Minibinder design against a Cytophagales ferredoxin

Target, ferredoxin from Cytophagales: MENVIVITSLKDRSIIFSDNEESFLDIFKKEKIQWMNICGGKGKCTTCRMLVVNGSENISKPAEVEERFLFLNRLKPGERLACQAKPIKGRIEIKTPRDYKLPHINYSDD

Starting binder: MSEKKQKQVIRTLKIILDAAKDDPKSAKREMKEFKKMLKKNFPNIPKSVARRANDLERFLLDAENMSEEEFEKKYRILSQ

Modelled complex:
Amino acid sequence: MENVIVITSLKDRSIIFSDNEESFLDIFKKEKIQWMNICGGKGKCTTCRMLVVNGSENISKPAEVEERFLFLNRLKPGERLACQAKPIKGRIEIKTPRDYKLPHINYSDD
Amino acid sequence: MSEKKQKQVIRTLKIILDAAKDDPKSAKREMKEFKKMLKKNFPNIPKSVARRANDLERFLLDAENMSEEEFEKKYRILSQ
């Protein structure tokens, strides 16, 4: 069984991960993948959103801040905060939400 | 710069502005970095888009550096 993150918005870029308590945002930074994070991953804002395409059961449970943003309608169902969510096991497919794409990045699902 | 890219820039500017409600210091820093990225990656950016980015950065600086009275006077017309 392979622990893999697939970013479908970036030509199915695949990242092998370990269950080591790193967030998706930490992993993206190590992999030199640019991802919006205006507050720097402090859980204060919702700009590090990712859409979970598949494998939500393989991701850590929503953090308290994510649940609060969902309640306030500042985060949509199916979205997670990359700075809070942690990959746990198995295959996870995610993408960059349209509105949070960076203008200098060429996304494969444009 | 394509119209699609211009819209993406404007959208990102709005997102940075909205994030300032949550973390004003980080939003200010990120606006500065975003403008650096725009200059580097889009040297022929339309003047209207560049002006919008400059106006939003000034807005963030003024919100931090001005008294509430001064800020309201400067931006009252824009908020009507």
């Amino acid at each position: 069984m392979e622990n893999v993150i697939v970013i479908t918005s970036l030509k199915d870029r695949s990242i092998i991960f370990s269950d080591n308590e790193e967030s998706f945002l930490d992993i993206f930074k190590k992999e030199k993948i640019q991802w919006m994070n205006i507050c720097g991953g402090k859980g204060k804002c919702t700009t590090c959103r990712m859409l979970v395409v598949n494998g939500s059961e393989n991701i850590s449970k929503p953090a308290e801040v994510e649940e609060r943003f969902l309640f306030l309608n500042r985060l949509k169902p199916g979205e997670r905060l990359a700075c809070q969510a942690k990959p746990i096991k198995g295959r996870i497919e995610i993408k960059t939400p349209r509105d949070y794409k960076l203008p200098h990045i060429n996304y494969s699902d444009d | 710069m394509s119209e699609k890219k211009q819209k993406q820039v404007i959208r990102t500017l709005k997102i940075i502005l909205d994030a300032a409600k949550d973390d004003p210091k980080s939003a200010k820093r990120e606006m500065k970095e975003f403008k650096k990225m725009l200059k580097k990656n889009f040297p022929n950016i339309p003047k209207s888009v560049a002006r919008r980015a400059n106006d939003l950065e000034r807005f963030l600086l003024d919100a931090e550096n001005m008294s509430e009275e001064e800020f309201e006077k400067k931006y009252r017309i824009l908020s009507q």

None of these binders has been made or assayed, and all structures and binding outcomes are computed predictions.

1. Round 1 tries Q8R/S26L/F42Y. Binder Gln8 rests on target Pro103, Ser26 touches target Cys39 and hydrogen-bonds to Lys42, and binder Phe42 lies against target Pro103 and His104. Predicted binding is greatly reduced from the start, which remains the running best. The variant cannot be placed reliably, so contacts offer no explanation.

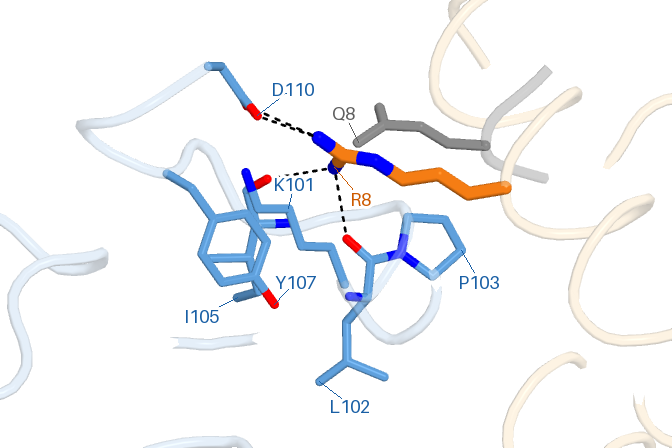
Q8R near target Lys101, Leu102 and Pro103, with the old side chain gray, the new one orange and target residues blue. Only one of the repeated predictions is pictured each time, with dashes for its possible hydrogen bonds; the text counts only contacts that most of the models share.

2. Q8F/F42W enlarges two binder residues that meet target Pro103, one in helix 1 and one in a loop. The result is a much poorer predicted binder, with no dependable placement. Crowding around the proline is one possible cause.

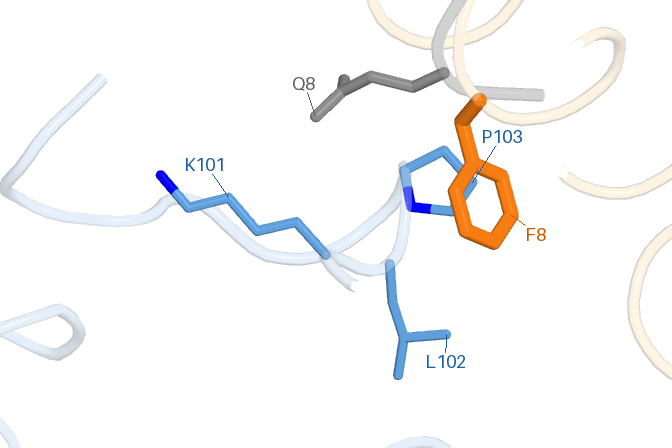
Q8F, laid onto the earlier design's pose, near target Lys101, Leu102 and Pro103.

3. R11K/F42Y changes binder Arg11, which forms a salt bridge from helix 1 to target Asp99, along with the loop phenylalanine. Predicted binding is reduced. Lys11 keeps the bridge and sheds a close approach to the like-charged target Arg98. Binder Tyr42 hydrogen-bonds to the backbone of target Pro103, which may not repay the lost ring packing.

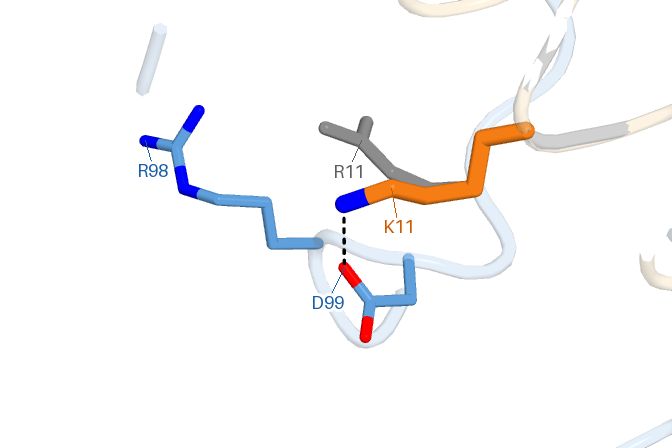
R11K beside target Arg98 and Asp99.

4. In E30V/N41T/F42L, the old binder residues touch target Ile38, His104 and the Pro103–His104 pair, respectively. The variant is expected to be a weaker binder. Val30 still meets Ile38, but Thr41 only grazes His104 and Leu42 keeps just Pro103. Thinner cover of the histidine may contribute, as may binder Ser26 losing its hydrogen bond.

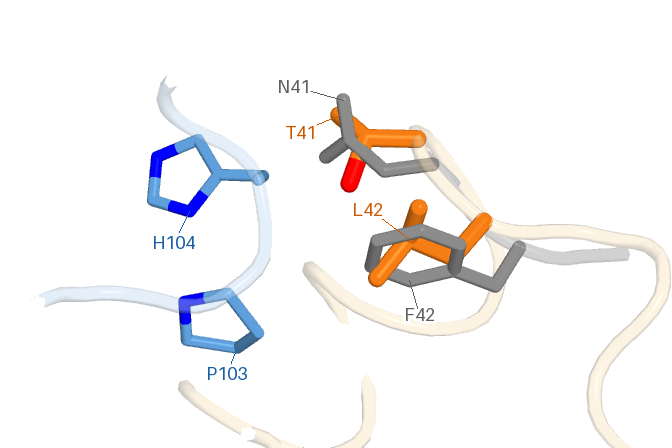
F42L and N41T beside target Pro103 and His104.

5. Round 5 tries K5R/A19I/F34A. Binder Lys5 and Phe34 both contact target Pro103, the lysine also bonding to its backbone, while binder Ala19 sits against target Ile38. Predicted binding is sharply reduced. No trustworthy complex emerges, leaving a lost aromatic surface or excess bulk at position 19 as guesses.

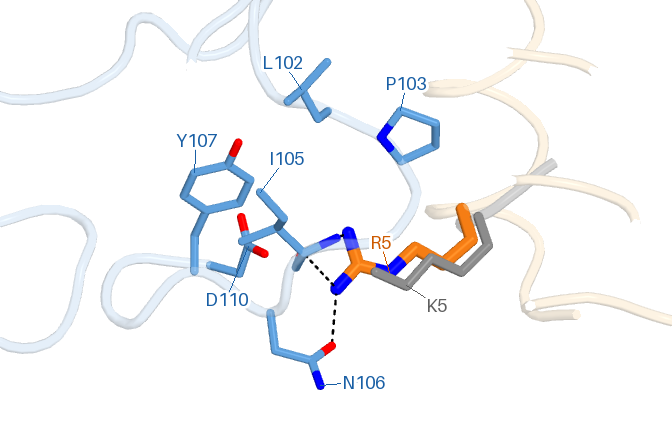
K5R near target Pro103, Ile105, Asn106 and Asp110.

6. F42Y/P46D alters two binder loop residues: Phe42, against target Pro103 and His104, and Pro46, which has no lasting target contact. This is a poorer predicted binder. Asp46 stays uninvolved, Tyr42 again trades packing for a backbone hydrogen bond, and binder Asn41 leaves His104. Together with round 3, this suggests the added hydroxyl is unhelpful.

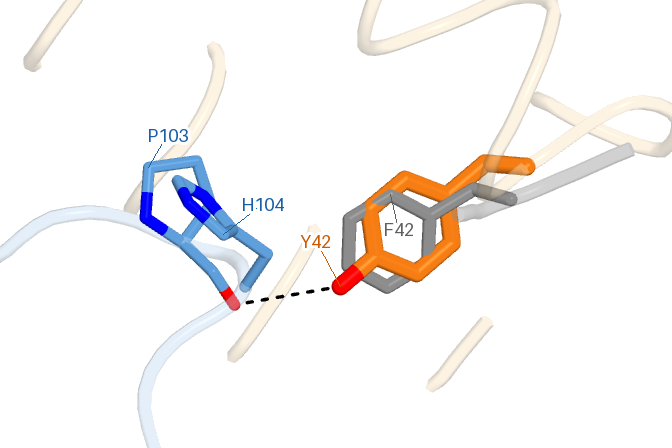
F42Y beside target Pro103 and His104.

7. K5H/F34M/N41R replaces binder Lys5 and Phe34, both on target Pro103, and Asn41, on target His104. Predicted binding is reduced. Met34 and Arg41 keep those partners, but His5 hardly reaches Pro103 and loses the backbone bond, perhaps because histidine is too short. Binder Ser26 also loses its bond to target Lys42.

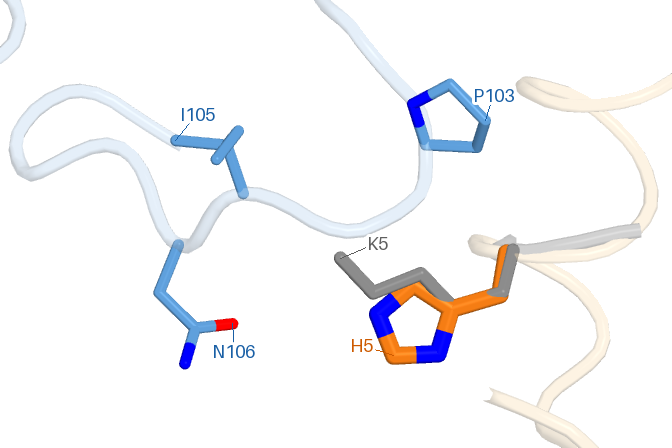
K5H near target Pro103, Ile105 and Asn106.

8. Round 8 makes D22E/M37S. Binder Asp22, ending helix 1, nestles against target Lys44 and Cys45 and pairs with Arg74; binder Met37, in helix 2, covers target Pro103 and His104. A much weaker binder is expected. Glu22 retains only the salt bridge, and Ser37 merely brushes His104. Lost packing at either site could be responsible.

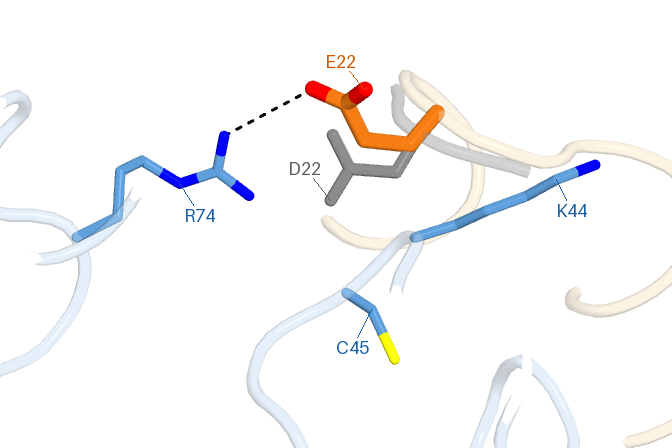
D22E with target Lys44, Cys45 and Arg74.

9. K5A/A19F shortens the binder lysine bonded to target Pro103 and enlarges the alanine facing target Ile38. Predicted binding is greatly reduced. Ala5 loses the bond. Phe19 reaches target Ile38, Cys39 and Cys45, but binder Asp22 leaves target Lys44 and Cys45, and binder Asp23 loses its salt bridge to target Lys42. The ring may gain its contacts by displacing its neighbors.

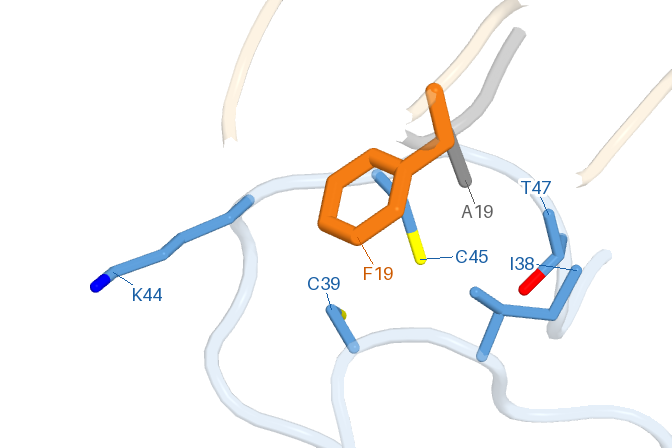
A19F among target Ile38, Cys39, Lys44 and Cys45.

10. K4P/I15F/A27Y changes binder Lys4, on target Asp110; Ile15, against target Met36, Thr47 and Tyr100; and binder Ala27, just within reach of target Ile38. The variant is a far poorer predicted binder. Its placement is uncertain, though proline could disturb helix 1 and either new ring could crowd the interface.

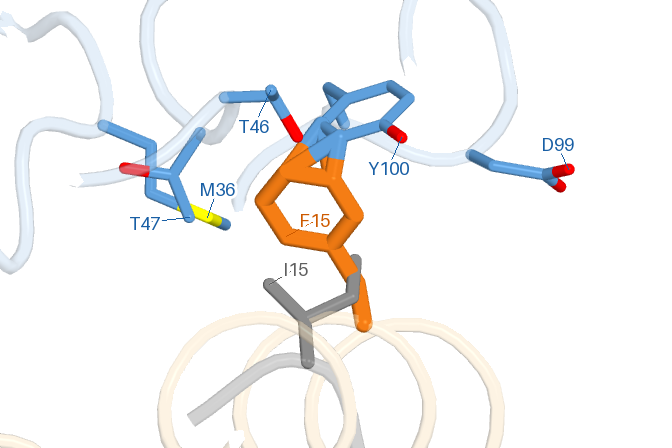
I15F near target Met36, Thr47 and Tyr100.

11. V9A/E30K changes binder Val9, which meets target Pro103 from helix 1, and Glu30, which meets target Ile38 from helix 2. Predicted binding is improved, and this becomes the running best. Both contacts survive, and Lys30 adds a hydrogen bond to target Asn37. Lysine plausibly helps by laying its carbon chain on Ile38 while its amine donates the bond, but Ala9 may also contribute.

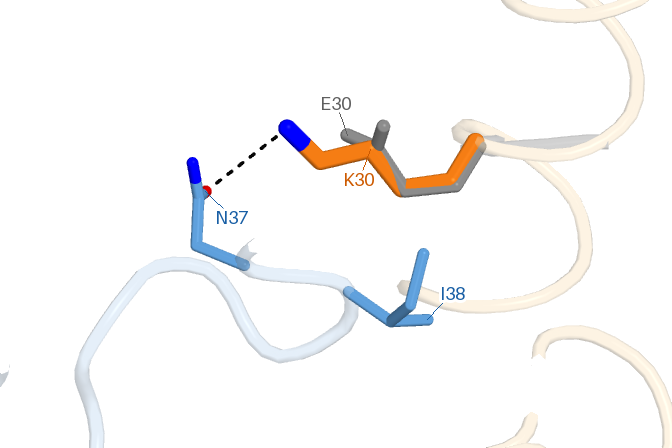
E30K beside target Asn37 and Ile38.

12. Round 12 adds K4L/K28R/D62G. In the running best, binder Lys4 touches target Asp110 and forms a salt bridge with it, while binder Lys28 (helix 2) and Asp62 (helix 3) make no persistent target contact. The result is a better predicted binder, and all three mutations carry forward. Leu4 touches Asp110 without the bridge, and Arg28 and Gly62 remain outside the interface, so the contacts do not explain the gain.

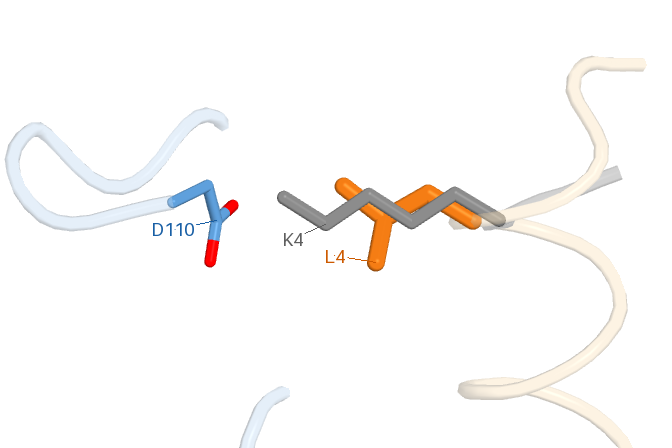
K4L beside target Asp110.

13. Next is K5I/Q8S/I15M. Binder Lys5 now hydrogen-bonds to target Asn106 and the backbones of Pro103 and Ile105. Binder Gln8 touches Pro103, and Ile15 sits against target Met36, Thr47 and Tyr100. Predicted binding is strongly reduced. Ile5 cannot make lysine's bonds, Met15 exchanges Thr47 for target Asp99, and binder Asp22 loses its packing. A new bond from Ser8 to the backbone of target Lys101 apparently cannot compensate.

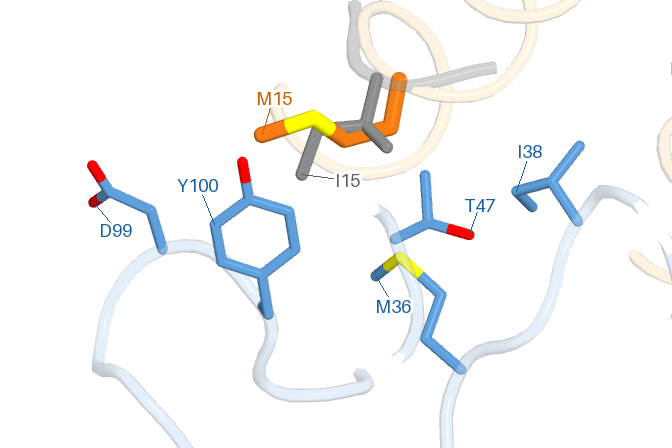
I15M among target Met36, Thr47, Asp99 and Tyr100.

14. K5H/I15R/D23F revisits the binder's hydrogen-bonding Lys5 and hydrophobic Ile15, and replaces its loop residue Asp23, which pairs with target Lys42 and touches Lys44. This is expected to be a far weaker binder. Arg15 keeps isoleucine's partners and Phe23 meets target Cys39 and Lys44, but the salt bridge and the position 5 bonds disappear. Those losses, or a charge on a largely nonpolar patch, are plausible causes.

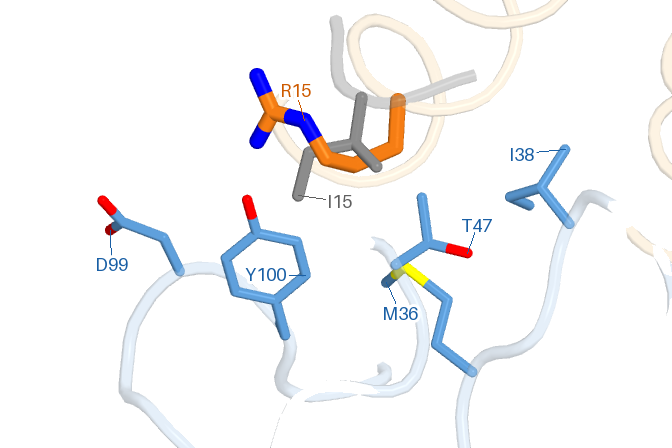
I15R among target Met36, Thr47 and Tyr100.

15. L4F/R11N/D23E changes binder Leu4, on target Asp110, and the residues forming salt bridges with target Asp99 and Lys42. Predicted binding is reduced. Phe4 keeps its contact, Asn11 bonds to the Asp99 backbone, and Glu23 touches only target Lys44. Losing both bridges probably matters, and binder Asp22 again slips off target Lys44 and Cys45.

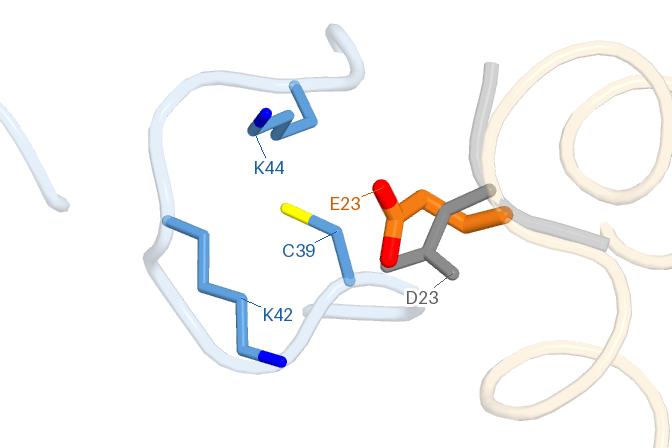
D23E near target Cys39, Lys42 and Lys44.

16. K5R/R11Q/I15F alters the binder's helix 1 contacts with target Pro103, Asp99 and the Met36 patch, respectively. The variant is a poorer predicted binder. Arg5 keeps lysine's bonds and adds a salt bridge to target Asp110, but Gln11 scarcely reaches Asp99. Phe15 holds its patch, while binder Ala19 and Asp22 lose their packing. The missing Asp99 bridge, or a shift caused by the ring, may outweigh the added contact.

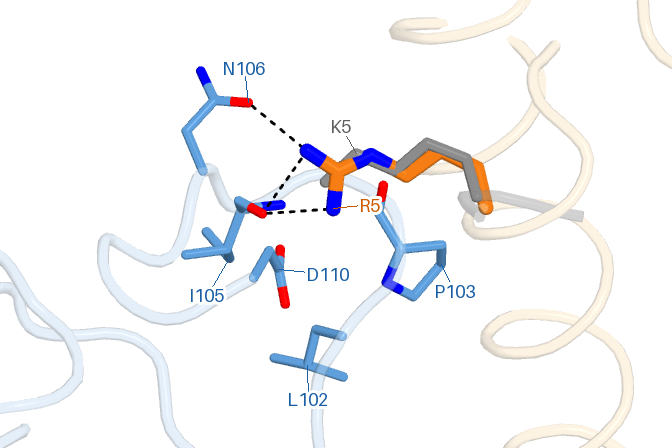
K5R with target Pro103, Ile105, Asn106 and Asp110.

The best predicted binder overall comes from round 12 and carries K4L/V9A/K28R/E30K/D62G: MSELKQKQAIRTLKIILDAAKDDPKSARRKMKEFKKMLKKNFPNIPKSVARRANDLERFLLGAENMSEEEFEKKYRILSQ

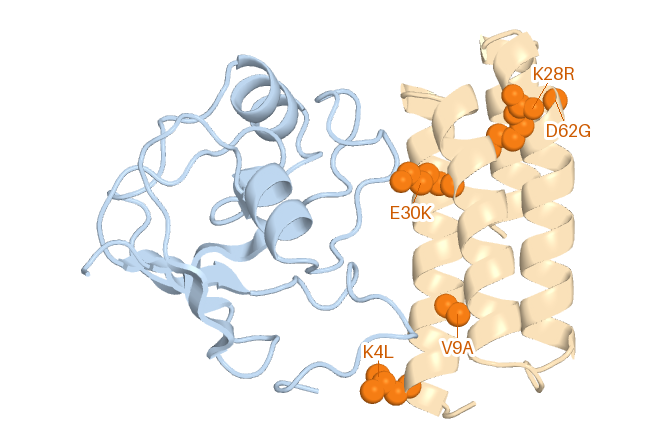
The final complex, with the target pale blue, the binder pale orange and side chains that differ from the start as orange spheres.

The predictions favor a binder that holds two loop regions of this ferredoxin, although mutations always come in groups here, so each preference is an inference. Around target Pro103 and His104, they favor nonpolar cover from binder Phe34, Met37 and Phe42, with alanine sufficient at position 9. Nearby, they favor a long hydrogen-bond donor such as lysine at binder position 5 and a positive charge at 11 facing target Asp99. Position 4 accepts leucine and seems not to need a charge.

Along target Met36 to Thr47, the favored binder has isoleucine at 15, a small residue at 19, a hydrogen-bonding serine at 26 and lysine at 30 reaching target Asn37. Short acidic side chains at 22 and 23 pair with target Arg74 and Lys42. The predictions argue against bulky residues at binder positions 8 and 19, shorter ones at 5, and replacing Ile15 or Phe42. They also disfavor changes that pull binder Asp22 off target Lys44 and Cys45, even when new contacts appear elsewhere.